Scientist: The target is a transglutaminase-like domain-containing protein from an Alphaproteobacteria bacterium: MPVQPTIGRMSLSEAQAYLNGGLVGLDVFQLREGVPPISEALRSGRLRYERRDEEEHWKNIREIWADGFGDCEDLASAIAAELIFFRGHRAELRLFRVRPGLVHAVAVDLTTGEVYDPSRTGGMGAP

The starting nanobody, numbered sequentially, is: QVQLVETGGGLVQPGGSLKLSCAASGSISSGYILGWYRQAPGKQRELVATMLPDDSTYSEDSVKGRFTISRDNAKNTVYLQMNSLKPEDTAVYYCNAIRLGGYSGDYWGQGTQVTVSS

Predicted structure:
């Protein structure tokens, strides 16, 4: 049985630390086990960005593929993991409160300075 | 939407400094990823420096310690301070802004030429 902290009880800083220390690491592990990366599929629209809040659960890469979509935290964590695993770069997820009631996630490539916002369309949100 | 205009480019000797400015037509104080890119002749455009809404900055390794991105929210202006310039920094420099969580594309300026030569 997977265990995650209750999402609604974490500060923004705690959620960011959990995602970087936990979910990104799990995603790296799954990539190493052969789970397909999501970046090309996100660029092509085969996997979709969707802002969904019905579940208090951040998806790993297997779950993104199973569902066909992820929200910004799910996708940014996966993208950071892909930068780490396939490019050997330093990378992390960052969270921002961009408007009242709206938290958004991006992946940051700390080696190159590139920032990937998974909500962007036309292939612009994935490496 | 947001219009961006770069100024401050020019000819400078190796070891010199320039400060680029990027004036925005609207507020860029929150909710935007801000950046400077450059493109040298015959090369692909590359990221130089990025600023996130919380003022965290990241820069490409070849410019670390020499280039600094900053902003002045009252003037809706983004800057790139460029020190210890080298001939390989010669390029057209572009300012970029991306609205976080938006579905639309990037906003770009038209670019300003920086030439580092004796």
């Amino acid at each position: 049985m997977p265990v995650q902290p209750t999402i609604g009880r974490m500060s923004l800083s705690e959620a960011q630390a959990y995602l970087n220390g936990g979910l990104v690491g799990l995603d790296v592990f799954q990539l190493r086990e052969g789970v397909p990366p999501i970046s090309e599929a996100l660029r092509s629209g085969r996997l979709r960005y969707e802002r969904r809040d019905e579940e208090e659960h951040w998806k790993n890469i297997r779950e993104i593929w199973a569902d066909g979509f992820g929200d910004c935290e799910d996708l940014a964590s996966a993208i950071a993991a892909e930068l780490i695993f396939f490019r050997g770069h330093r990378a992390e997820l960052r969270l921002f409160r961009v408007r009242p009631g709206l938290v958004h996630a991006v992946a940051v490539d700390l080696t190159t300075g590139e920032v990937y916002d998974p909500s962007r369309t036309g292939g612009m949100g994935a490496p | 939407q947001v219009q961006l205009v770069e100024t401050g480019g020019g000819l400078v000797q190796p070891g010199g400094s320039l400060k680029l400015s990027c004036a925005a037509s609207g507020s860029i104080s929150s909710g935007y990823i801000l950046g400077w890119y450059r493109q040298a002749p015959g090369k692909q455009r590359e990221l130089v420096a990025t600023m996130l809404p919380d003022d965290s900055t990241y820069s490409e390794d070849s410019v670390k310690g020499r280039f600094t991105i900053s902003r002045d929210n009252a003037k809706n202006t983004v800057y790139l301070q460029m020190n210890s310039l080298k001939p390989e920094d010669t390029a057209v420099y572009y300012c970029n802004a991306i609205r976080l969580g938006g579905y639309s594309g990037d906003y770009w300026g038209q670019g300003t030429q920086v030439t580092v030569s004796s």

Colleague: Every structure and binding change here is a computed prediction rather than a measurement.

Scientist: What happens with glutamate in place of Gly31, a binder CDR1 residue with no steady target contact?

Colleague: It is predicted to be severely damaging. No reliable pose emerges, so contacts cannot explain why. The starting design remains the baseline.

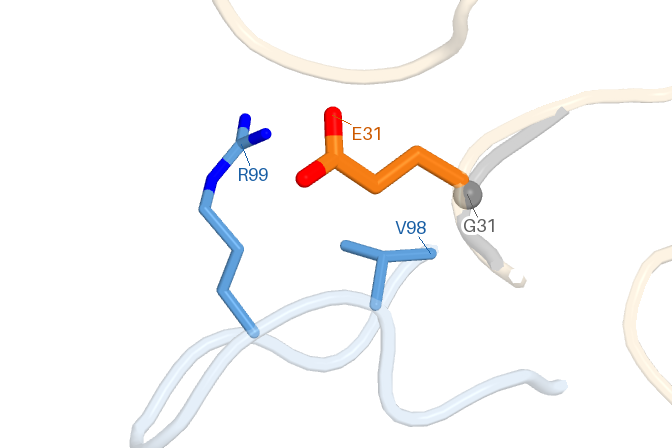
Glutamate at 31, overlaid on the baseline pose near target Val98 and Arg99, with the old side chain gray, the new orange and target residues blue. Dashes in these pictures mark polar contacts in a single prediction; the description keeps to bonds found in a majority of the models.

Scientist: And lysine in place of Thr50? That CDR2 threonine hydrogen-bonds to the target's Gly113 backbone and touches its Val115.

Colleague: That is predicted to be advantageous and becomes the baseline. Lysine keeps the bond and lies against Gly113, while binder Tyr58 gains a hydrogen bond to the target's Thr112 backbone. Some packing is lost elsewhere, but the longer side chain may seat CDR2 better.

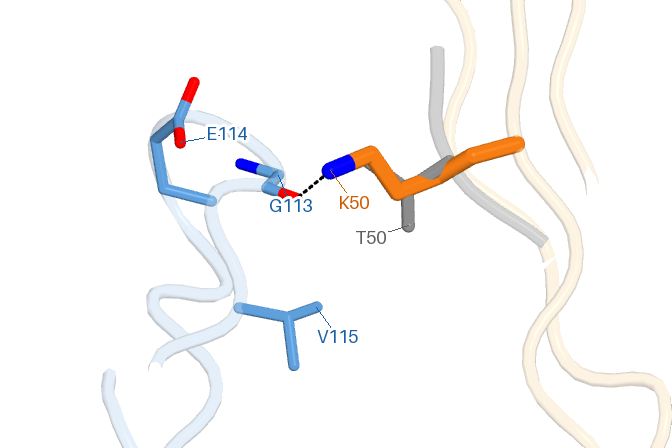
Lysine at 50 with target Gly113, Glu114 and Val115.

Scientist: Take phenylalanine in place of both Leu52, which rests on target Phe96, and CDR3's Gly102, whose backbone bonds to target Ser119.

Colleague: The pair is predicted to be very damaging and is dropped. Phe52 meets target Arg94 and Val108, and Phe102 meets target Thr121. The pose shifts, and binder Asp54 loses its salt bridge to Arg94. Either mutation could be responsible.

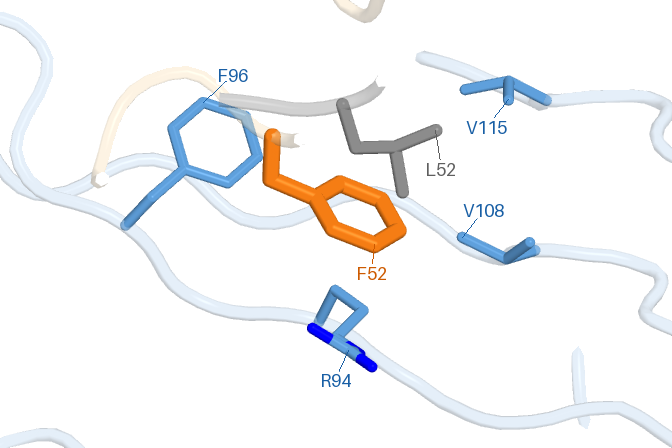
Phenylalanine at 52 with target Arg94, Phe96, Val108 and Val115.

Scientist: Suppose phenylalanine in place of Leu52 comes with tryptophan in place of Tyr58 and glycine in place of Ser104. Tyr58 contacts target Thr112 and Gly113, while CDR3's Ser104 grazes target Arg120.

Colleague: This candidate is predicted to be advantageous, and all three carry forward. Phe52 covers target Phe96, Val108 and Val115. Trp58 lies across target Leu110, Thr112 and Gly113, hydrogen-bonding to the Leu110 backbone. Larger rings plausibly bury more hydrophobic surface, though the credit cannot be divided here.

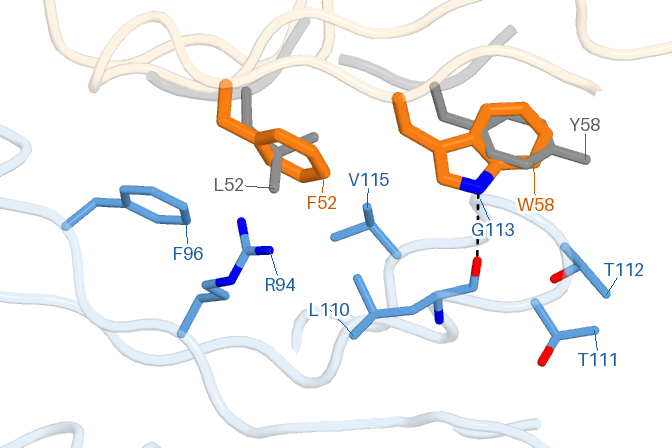
Tryptophan at 58 and phenylalanine at 52, with target residues including Phe96, Leu110 and Val115.

Scientist: What about aspartate in place of Gly31, tyrosine in place of Phe52 and leucine in place of Ile98? Gly31 now brushes target Val98, Phe52 covers that hydrophobic patch, and CDR3's Ile98 touches target Met124.

Colleague: They are predicted to be tolerated, without gain, so the baseline stands. Asp31 forms a salt bridge with target Arg99, Tyr52 loses target Val115, and Leu98 moves to target Arg120. Gains and losses may cancel. Negative charge at 31 can apparently be accommodated.

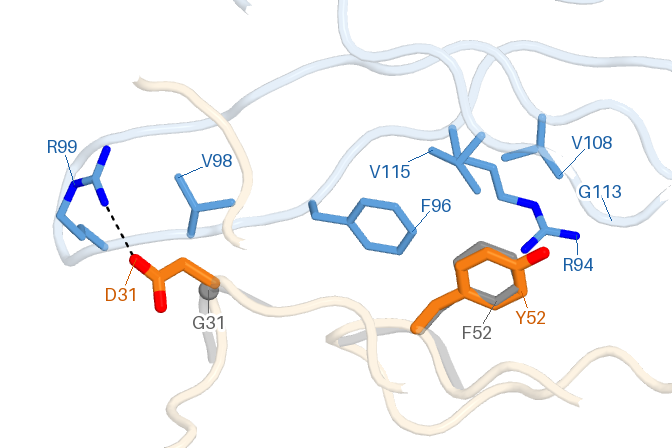
Tyrosine at 52 and aspartate at 31, with target residues including Phe96, Val98 and Arg99.

Scientist: How does tyrosine in place of Trp58 fare, given tryptophan's contacts with target Leu110, Thr112 and Gly113?

Colleague: The reversal is predicted to be damaging. Tyrosine loses both the packing and the hydrogen bond at Leu110, although binder Asp54 regains its salt bridge. This suggests tryptophan's larger ring and NH donor matter, and it stays.

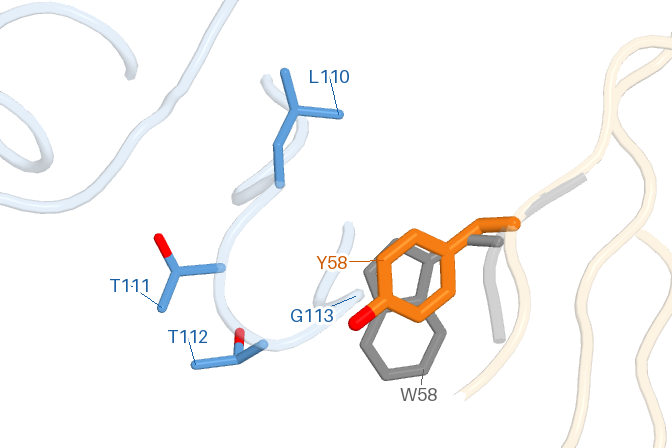
Tyrosine at 58 with target Leu110 through Gly113.

Scientist: And phenylalanine in place of Gly102 alone? The glycine currently skims target Ser119 and Arg120.

Colleague: It too is predicted to be damaging, so glycine stays. Phe102 packs against target Thr121 and makes a backbone hydrogen bond there. Those additions don't explain the loss; perhaps the loop needs glycine's flexibility.

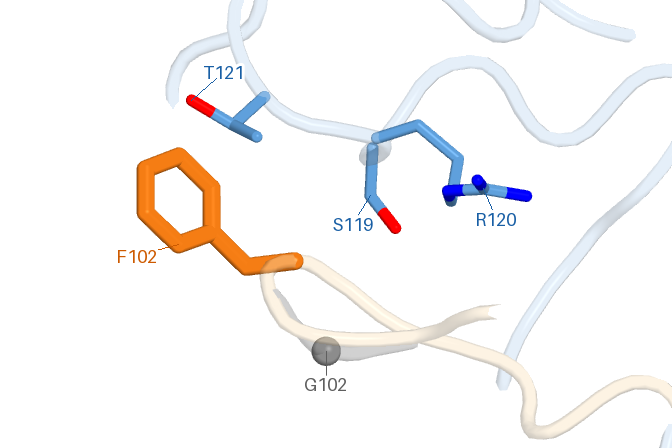
Phenylalanine at 102 with target Ser119, Arg120 and Thr121.

Scientist: Next door, consider alanine in place of Gly101, whose backbone bonds to target Asp117.

Colleague: Alanine is predicted to be tolerated, leaving the baseline unchanged. It keeps the bond and touches target His104, while binder Leu100 loses target Phe96. There seems to be room for a methyl group.

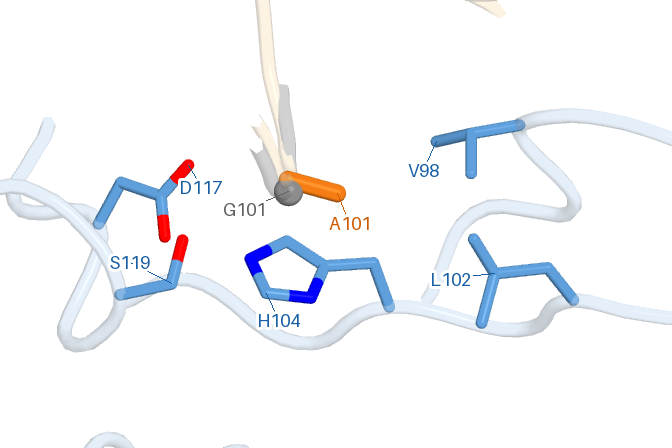
Alanine at 101 with target residues including His104 and Asp117.

Scientist: What of tyrosine in place of both Lys50 and Phe52, plus glutamate in place of Gly102? Lys50 touches target Gly113 and Val115, Phe52 the hydrophobic patch, and Gly102 lightly meets target Ser119 and Arg120.

Colleague: That combination is predicted to be highly damaging and is discarded. Tyr50 adds a bond to the Gly113 backbone, but Tyr52 leaves the patch for target Arg94, and Glu102 contacts target Thr121. Tyr52 is tolerated in another combination, so crowding by Tyr50 or losing the glycine may contribute.

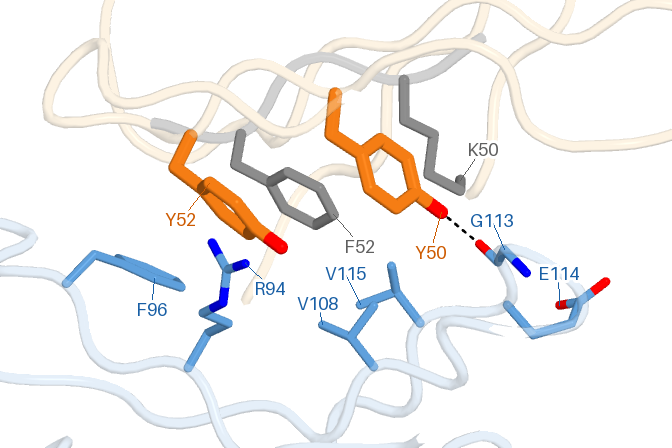
Tyrosines at 52 and 50, with target residues including Arg94, Phe96 and Gly113.

Scientist: Consider aspartate in place of Phe52, glutamate in place of Asp54 and tyrosine in place of Asp106. The first two touch target Phe96, and CDR3's Asp106 grazes target Arg120.

Colleague: These are predicted to be severely damaging, with no dependable pose, and none is kept. Putting a charge on the hydrophobic patch is a plausible cause, though it isn't isolated.

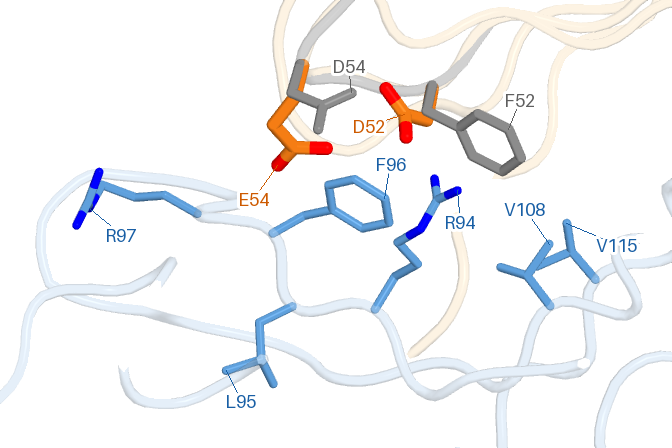
Aspartate at 52 and glutamate at 54, overlaid on the baseline pose near target Arg94, Phe96 and Val115.

Scientist: How about aspartate in place of Pro53 and phenylalanine in place of Leu100? Both originals rest on target Phe96, and Leu100 also reaches target Val98.

Colleague: Again the result is predicted to be very damaging, and the baseline holds. Without a convincing pose, I can only suspect that charge at 53 or bulk at 100 disrupts the fit.

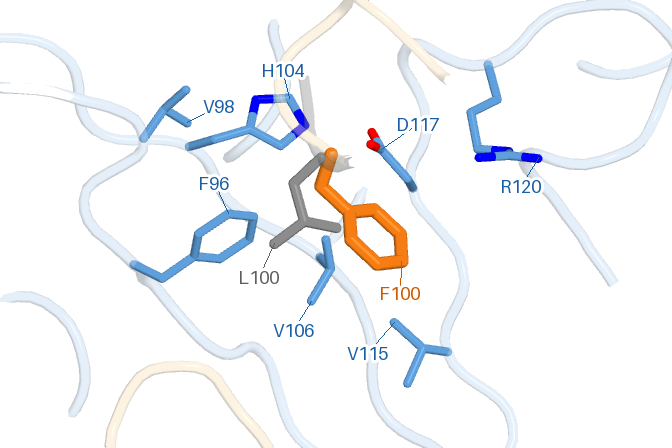
Phenylalanine at 100 with target residues including Phe96, Val98 and Val106.

Scientist: And just glycine in place of Pro53, at that Phe96 contact?

Colleague: Even alone, it is predicted to be severely damaging. Glycine hardly reaches target Phe96, and binder Asp54 loses it too. Proline stays, probably supplying both packing and a rigid CDR2 turn.

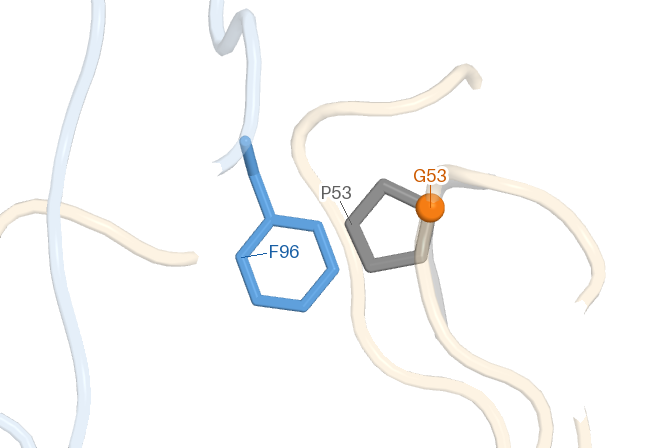
Glycine at 53 with target Phe96.

Scientist: What does proline in place of Gly104 do, where glycine only brushes target Arg120?

Colleague: It is predicted to be tolerated, but isn't adopted. Proline makes no lasting target contact, and there was apparently little to lose.

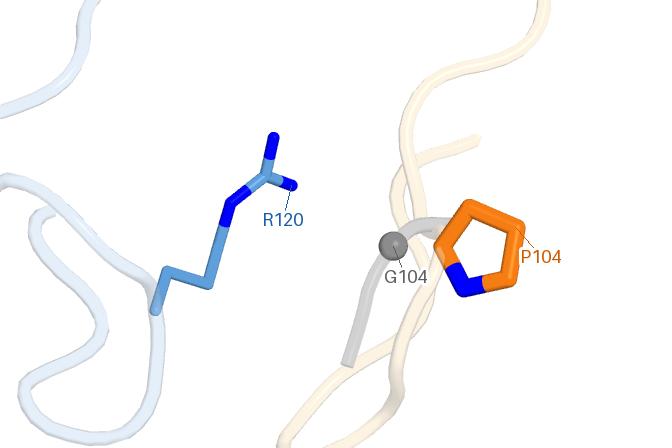
Proline at 104 with target Arg120.

Scientist: Then take aspartate in place of Gly104, with valine in place of Ile33, a CDR1 residue resting on target Val115.

Colleague: Together they are predicted to be advantageous and form the new baseline. Asp104 hydrogen-bonds to target Thr121, including its backbone. Val33 scarcely reaches Val115, while binder Leu100 gains target Val106. The polar bonds may anchor CDR3, but neither mutation is isolated.

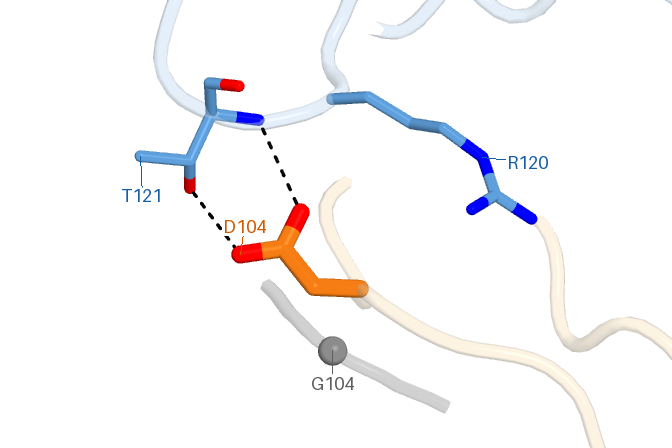
Aspartate at 104 with target Arg120 and Thr121.

Scientist: Now combine tyrosine in place of Trp58, alanine in place of Gly101 and phenylalanine in place of Gly102. The originals hydrogen-bond to target Leu110, Asp117 and Ser119, respectively.

Colleague: This candidate is predicted to be highly damaging and is set aside. Tyr58 loses Leu110 and Phe102 loses the Ser119 bond, while Ala101 keeps Asp117 and adds target Arg51 and His104. The penalties seen separately at 58 and 102 probably accumulate.

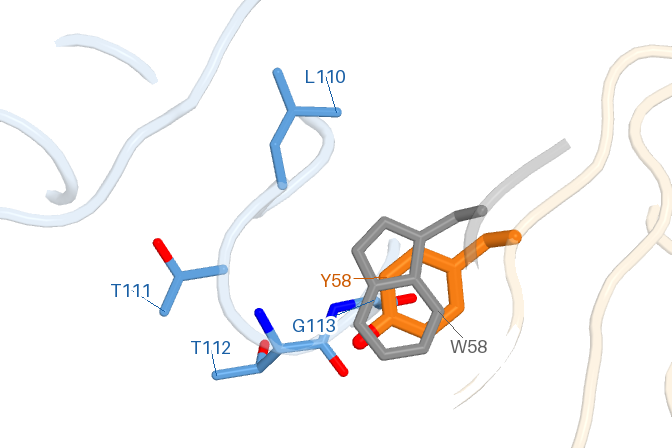
Tyrosine at 58 with target Leu110 through Gly113.

Scientist: On this baseline, what about only phenylalanine in place of Gly102, with its bond to target Ser119?

Colleague: It is still predicted to be damaging, so glycine remains. The backbone bonds to target Arg120 instead, suggesting that the ring repositions the loop.

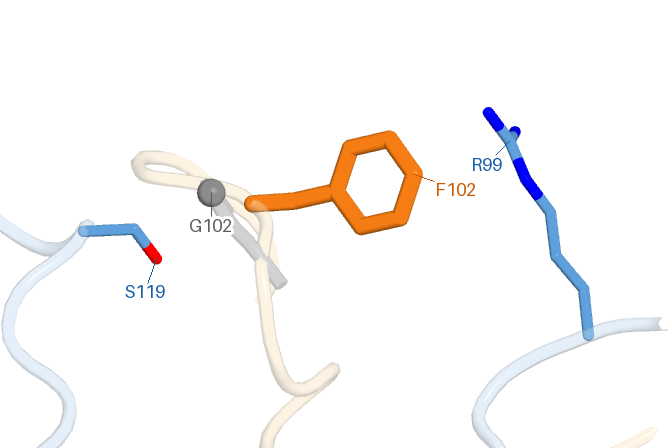
Phenylalanine at 102 with target Arg99 and Ser119.

Scientist: And tyrosine in place of Pro53, with alanine in place of both Gly101 and Asp106? Pro53 touches target Phe96, Gly101 bonds to target Asp117, and Asp106 now forms a salt bridge with target Arg120.

Colleague: The set is predicted to be severely damaging. Tyr53 contacts target Arg94, Leu95 and Phe96, but binder Phe52 and Asp54 lose Phe96. Ala101 keeps its bond, while Ala106 forfeits the salt bridge. Since Ala101 alone is tolerated, the other two are likelier causes.

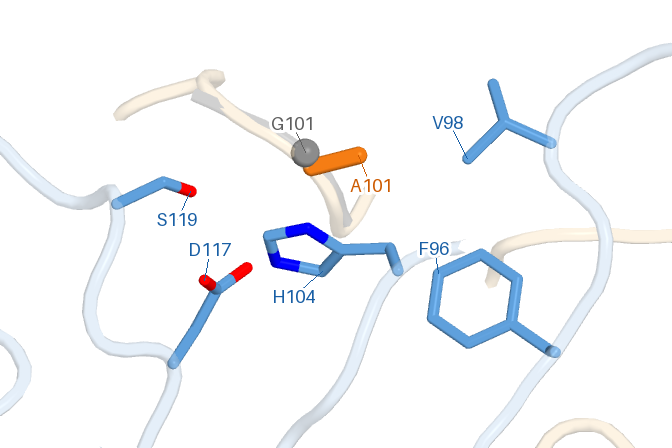
Alanine at 101 with target residues including His104 and Asp117.

Scientist: Which design comes out best?

Colleague: The baseline carrying Val33, Lys50, Phe52, Trp58 and Asp104, predicted to be far better than the start: QVQLVETGGGLVQPGGSLKLSCAASGSISSGYVLGWYRQAPGKQRELVAKMFPDDSTWSEDSVKGRFTISRDNAKNTVYLQMNSLKPEDTAVYYCNAIRLGGYDGDYWGQGTQVTVSS

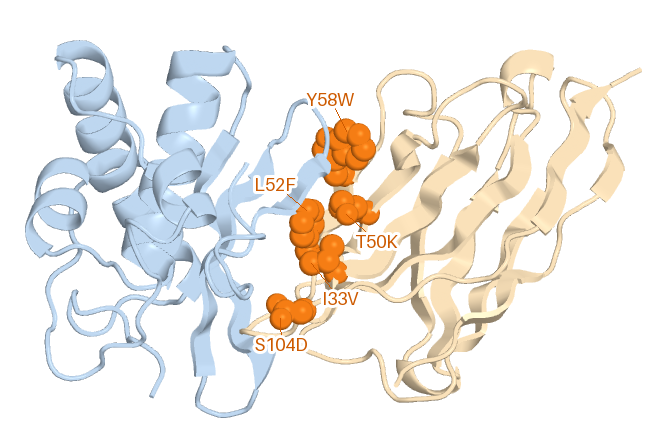
The final complex, target pale blue and binder pale orange, with side chains that differ from the start as orange spheres.

Scientist: So what does this target want from a binder?

Colleague: The predictions favor hydrophobic coverage of the target's strands around Phe96, Val108 and Val115, supplied by binder Phe52, a rigid Pro53 and Leu100. Toward the target's Leu110 to Gly113 stretch, they favor lysine at 50 and tryptophan at 58, with its backbone hydrogen bond.

In CDR3, they favor glycine or alanine at 101 and glycine at 102, bonding through their backbones to target Asp117 and Ser119. Aspartates at 104 and 106 appear to suit target Thr121 and Arg120. They disfavor replacing Pro53 or Gly102, shrinking Trp58, glutamate at 31 and, less certainly, charge at 52.